A lone tryptophan sits in a helical stretch of the target, a DUF3253 domain-containing protein. Together with nearby prolines and a methionine, it offered a nonpolar patch to the β-sheet of a 92-residue minibinder, while arginine-bearing target loops met the binder's second helix.

Target sequence: MSQESEGHAPETIEQAILDLLTRREPGRTVSPMDVARALGSDHPDDWGPLMQPVRRAAVKLMKEGRLVITRKGRPVDPDDFRGVYRLSLPSDASPDDQGAGNSASV

Starting binder: SNYEIVPILLEFSREYLRKKGIKDFEVYAYVPNGKMLTLYAYKEVNGKVIASAALTLNFREVDEEEREREIRKLKEHAAELLEIFIEKVRAN

Every structure and binding outcome described here was computed, and none was measured.

## Variant 1: positions 30 and 74

Replacing Y with W at position 30 and L with Y at position 74 gave a binder predicted to bind much more weakly than the start. On strand 1, Y30 had rested against target P49 and made a backbone hydrogen bond to target Q52, while L74 on helix 2 had only grazed target R82. The variant could not be placed reliably on the target. Either larger ring may have caused crowding, but their effects were not separated.

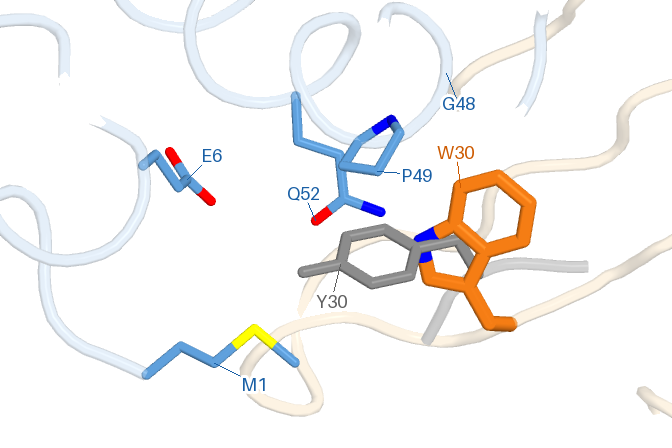
Y to W at position 30, overlaid on the earlier pose, with the old side chain gray, the new one orange and target residues including P49 and Q52 blue. Throughout, dashed lines are the polar contacts of just the one model drawn; the description keeps to bonds found in a majority of the models.

## Variant 2: positions 36 and 40

M to L at position 36 with Y to S at position 40, both on strand 2, made predicted binding much weaker. L36 kept methionine's contact with target Q52 but lost target R55. Y40 had lain against target P44 and hydrogen-bonded to target D45, whereas the short serine hardly reached the proline. New contacts elsewhere, from binder Y28 and A53, apparently did not compensate.

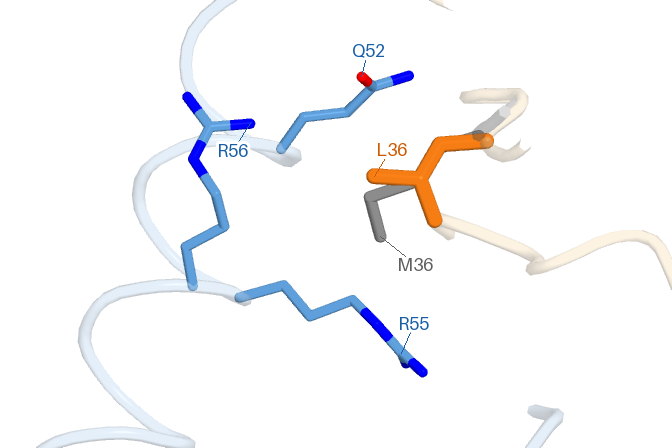
M to L at position 36, with target Q52, R55 and R56.

## Variant 3: positions 36 and 77

With M to L at position 36 and H to T at position 77, the binder was again predicted to bind far more weakly. Here L36 stayed in touch with both target Q52 and R55. On helix 2, H77 had covered target R82 and G83, but threonine only brushed the glycine. Losing the ring's reach is a plausible cause, although the leucine was never tested alone.

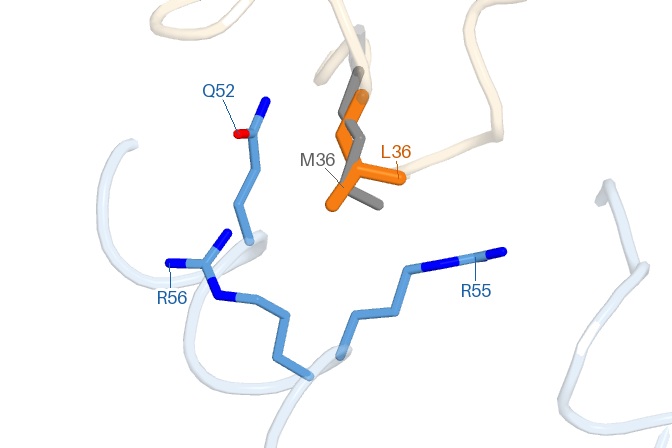
M to L at position 36, beside target Q52, R55 and R56.

## Variant 4: position 37

L to T at position 37 left predicted binding about the same, so the start remained the current lead. Both residues made only glancing contact with target Q52 from strand 2, suggesting that this side chain mattered little to the interface.

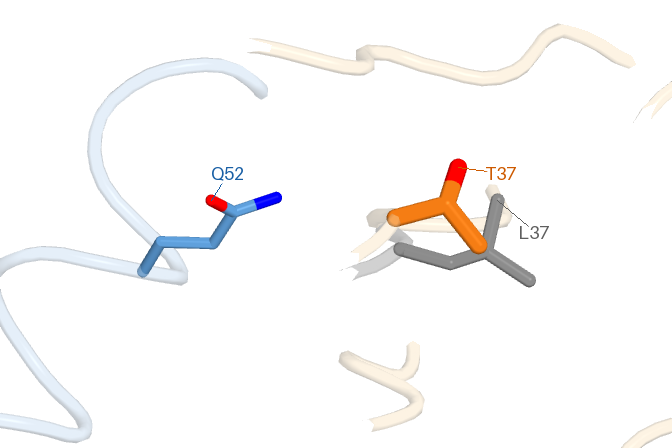
L to T at position 37, with target Q52.

## Variant 5: positions 42 and 56

Y to F at position 42 plus T to E at position 56 weakened modelled binding greatly. Y42 on strand 2 had contacted target H43 and P44, and T56 on strand 3 had sat against target Q52 and R55. No dependable arrangement emerged for the variant. A longer, charged glutamate may have fitted poorly despite the nearby arginine, or the missing tyrosine hydroxyl may have mattered.

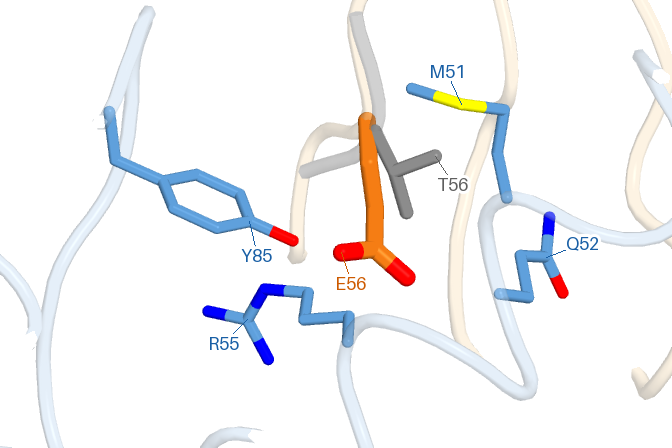
T to E at position 56, overlaid on the earlier pose, with target M51, Q52, R55 and Y85.

## Variant 6: position 52

The variant with S to A at position 52 was predicted to bind more tightly and became the current lead. This strand 3 residue lay against target W47 both before and after. Dropping the hydroxyl probably gave the tryptophan a better nonpolar partner without adding bulk.

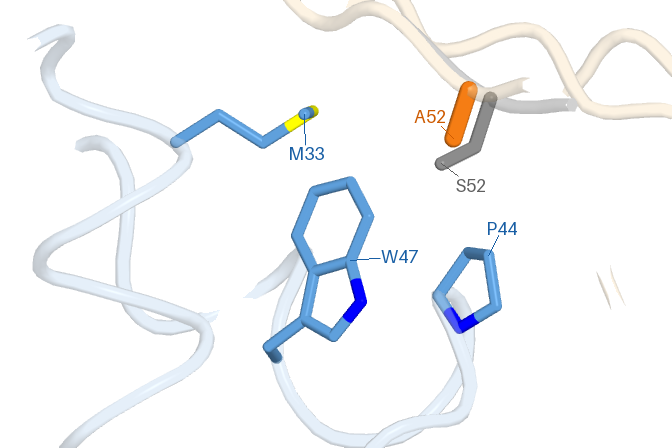
S to A at position 52, with target M33, P44 and W47.

## Variant 7: positions 42 and 84

Y to N at position 42 and I to L at position 84 produced much weaker predicted binding than the current lead. N42 still touched target P44 but no longer target H43, and binder Y40 lost its hydrogen bond to target D45. On helix 2, leucine preserved isoleucine's contact with target V84. The lost contacts point toward the missing aromatic ring, without ruling out a cost from L84.

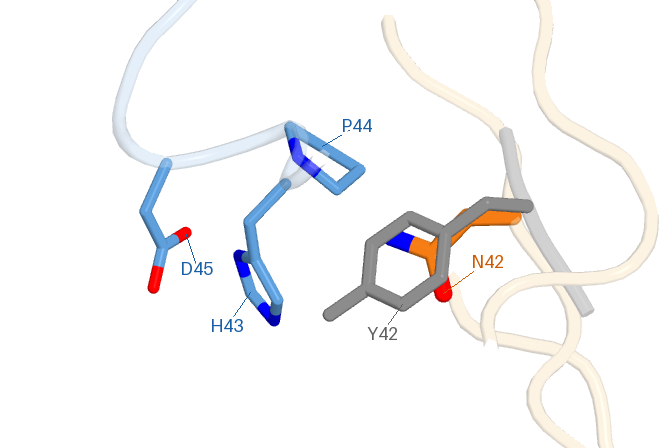
Y to N at position 42, with target H43, P44 and D45.

## Variant 8: position 58

N to E at position 58 made no appreciable difference to computed binding and was not kept. This strand 3 residue retained its backbone hydrogen bond to target R82 but lost a second hydrogen bond to it. Glutamate formed no salt bridge in exchange, despite the opposite charges.

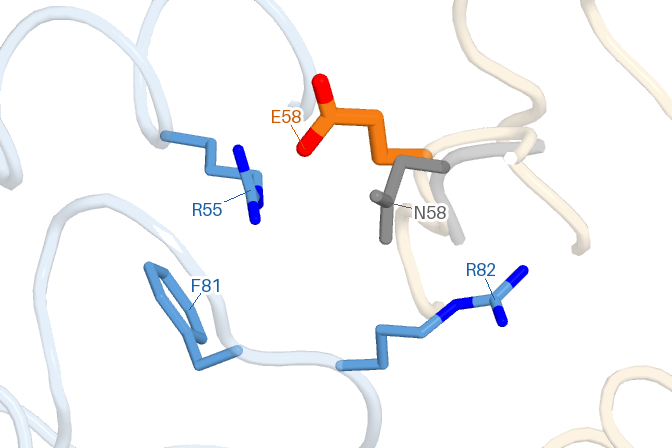
N to E at position 58, with target R55, F81 and R82.

## Variant 9: position 80

After E to T at position 80, the binder was predicted to bind much more weakly. From helix 2, E80 had formed a salt bridge with target R71 and leaned on target V84. With threonine, the complex had no trustworthy placement. The shorter, neutral side chain presumably could not replace the glutamate's hold on these target loops.

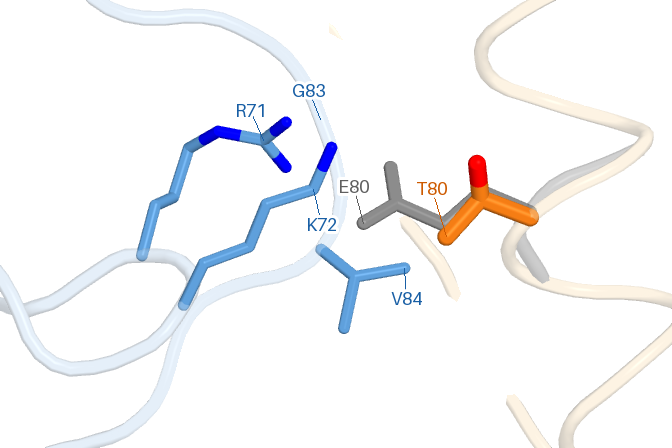
E to T at position 80, overlaid on the earlier pose, with target R71, K72, G83 and V84.

## Variant 10: positions 28 and 57

Y to K at position 28 with L to I at position 57 tightened predicted binding, and both were carried forward. On strand 1, Y28 had scarcely met target D45, whereas lysine lay against it and formed a salt bridge. Binder Y40 also gained packing against that aspartate. Position 57 on strand 3 merely shifted a faint contact from target G83 to R82. The new charge pair is the likelier explanation, though neither replacement was isolated.

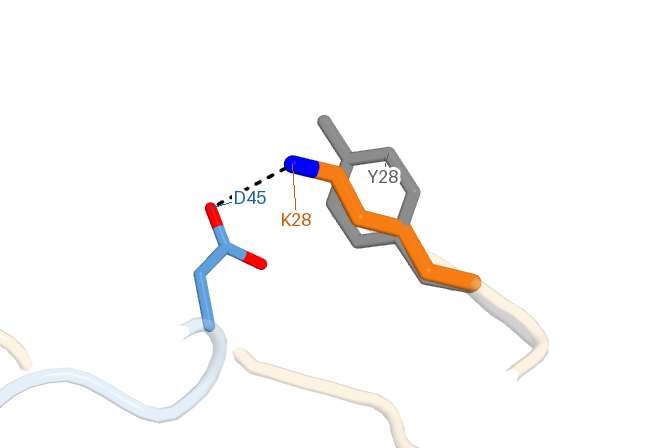
Y to K at position 28, with target D45.

## Variant 11: position 36

M to E at position 36 was predicted to bind about as well as the current lead, which stayed in place. Glutamate gave up methionine's packing against target Q52 and R55 for a salt bridge with target R56. The gain and the loss may have roughly cancelled.

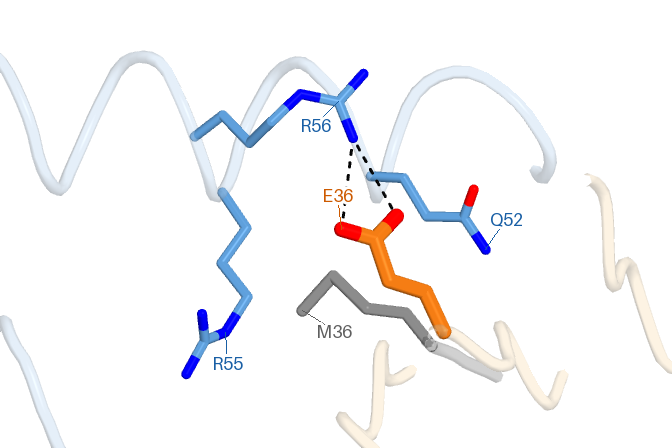
M to E at position 36, with target Q52, R55 and R56.

## Variant 12: position 37

With L to M at position 37, expected binding was essentially unchanged, and leucine stayed. Methionine only skimmed target Q52, as leucine and threonine had, which again suggested a tolerant position.

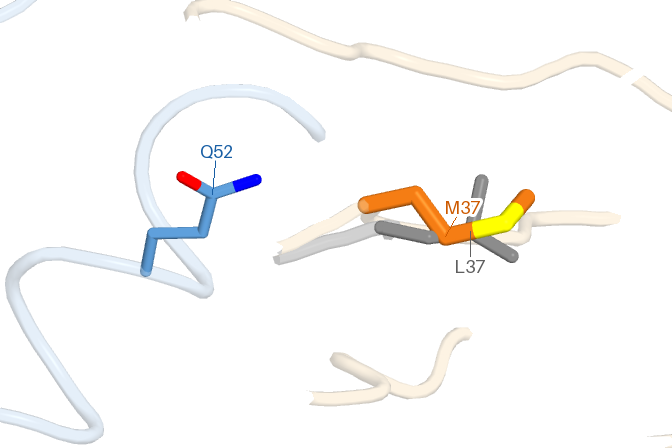
L to M at position 37, with target Q52.

## Variant 13: position 81

L to M at position 81 gave tighter predicted binding and joined the current lead. Both residues made only marginal contact with target V84 from helix 2, so the local contacts did not explain the gain. Elsewhere, binder M36 gained a backbone hydrogen bond to target Q52, and binder T56 shifted its packing from target R55 to M51. The flexible methionine may have let the binder settle a little differently.

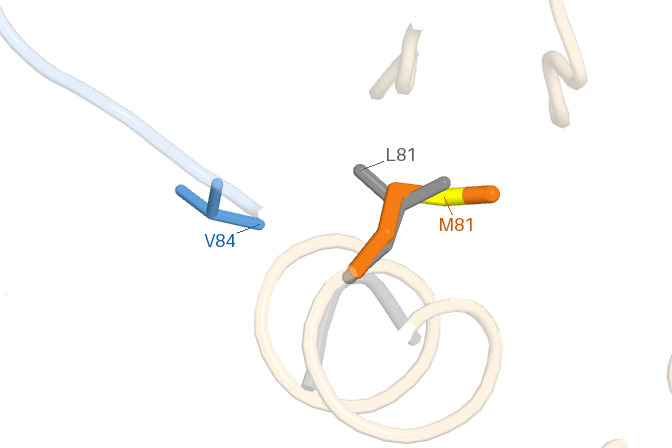
L to M at position 81, with target V84.

## Variant 14: position 29

A to R at position 29 left modelled binding level with the current lead and was not retained. Neither residue on strand 1 engaged the target consistently. Binder T56 moved back from target M51 to R55, and binder Y42 lost a hydrogen bond to target D45, with no evident net effect.

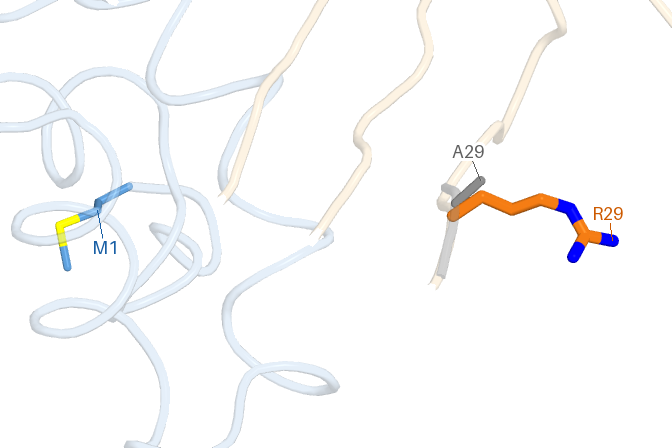
A to R at position 29, with target M1.

## Variant 15: positions 31 and 40

V to F at position 31 and Y to K at position 40 together had little effect on predicted binding, and neither was kept. Loop position 31 had no lasting target contact in either form. K40 still lay against target P44, hydrogen-bonded to its backbone and formed a salt bridge with target D45, while binder Y30 and Y42 each lost a hydrogen bond. Unlike serine, lysine seemed long enough to take over much of the tyrosine's role.

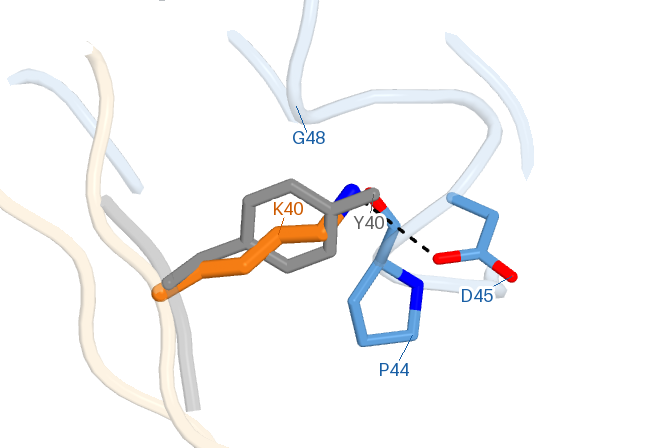
Y to K at position 40, with target P44, D45 and G48.

## Variant 16: position 36

M to E at position 36, now in a binder carrying M81, was predicted to bind more tightly and was kept. E36 again paired with target R56, but this time it also packed against target Q52. That glutamine lost contacts with binder Y30, P32 and T38 and gained hydrogen bonds with binder L37, I57 and N58, the first two involving backbone. Only position 81 differed from variant 11, so the glutamate's benefit appeared to depend on that background.

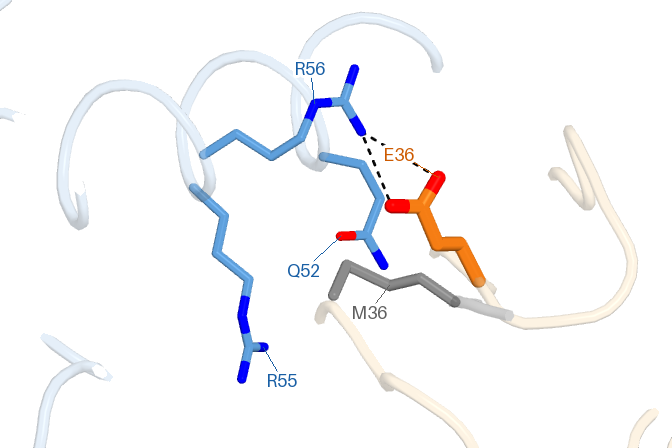
M to E at position 36, beside target Q52, R55 and R56.

## The resulting design

Variant 16 was the best overall, with a confidently modelled interface and much tighter predicted binding than the start. It carried Y to K at position 28, M to E at 36, S to A at 52, L to I at 57 and L to M at 81.

Final binder: SNYEIVPILLEFSREYLRKKGIKDFEVKAYVPNGKELTLYAYKEVNGKVIAAAALTINFREVDEEEREREIRKLKEHAAEMLEIFIEKVRAN

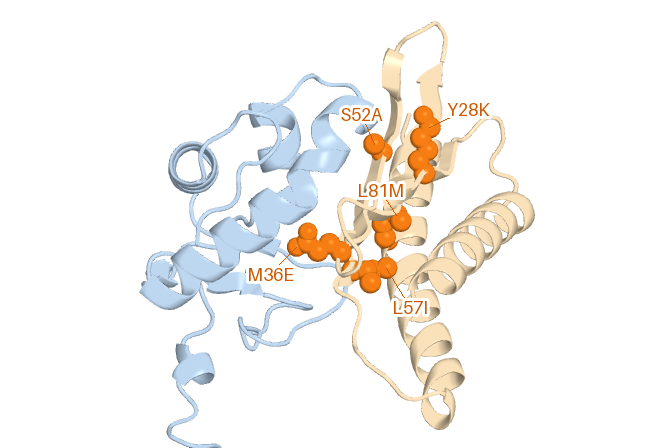
The whole final complex, with the target pale blue, the binder pale orange and side chains that differ from the start as orange spheres.

Along the target's helical stretch, the predictions favored small nonpolar residues against target W47, as binder A52 showed, with A54 alongside. Around target H43, P44 and D45, they favored tyrosine at binder position 42, a long hydrogen-bond donor such as tyrosine or lysine at 40, and lysine at 28, tested only with I57. Glutamate at binder position 36 suited target R56 once M81 was present.

On the loop side, the clearest preference was for binder E80 opposite target R71. The best design also retained H77 against target R82 and G83, and the salt bridges from binder R60 to target D80 and binder E70 to target R82, although those two were never varied. Binder positions 29, 37 and 58 tolerated the replacements tried.

The predictions argued against shortening and neutralizing binder E80. With less certainty, because these replacements came in pairs, they also disfavored trading the rings at binder positions 40, 42 and 77 for small polar side chains, enlarging 30 and 74, and placing leucine at 36 or glutamate at 56.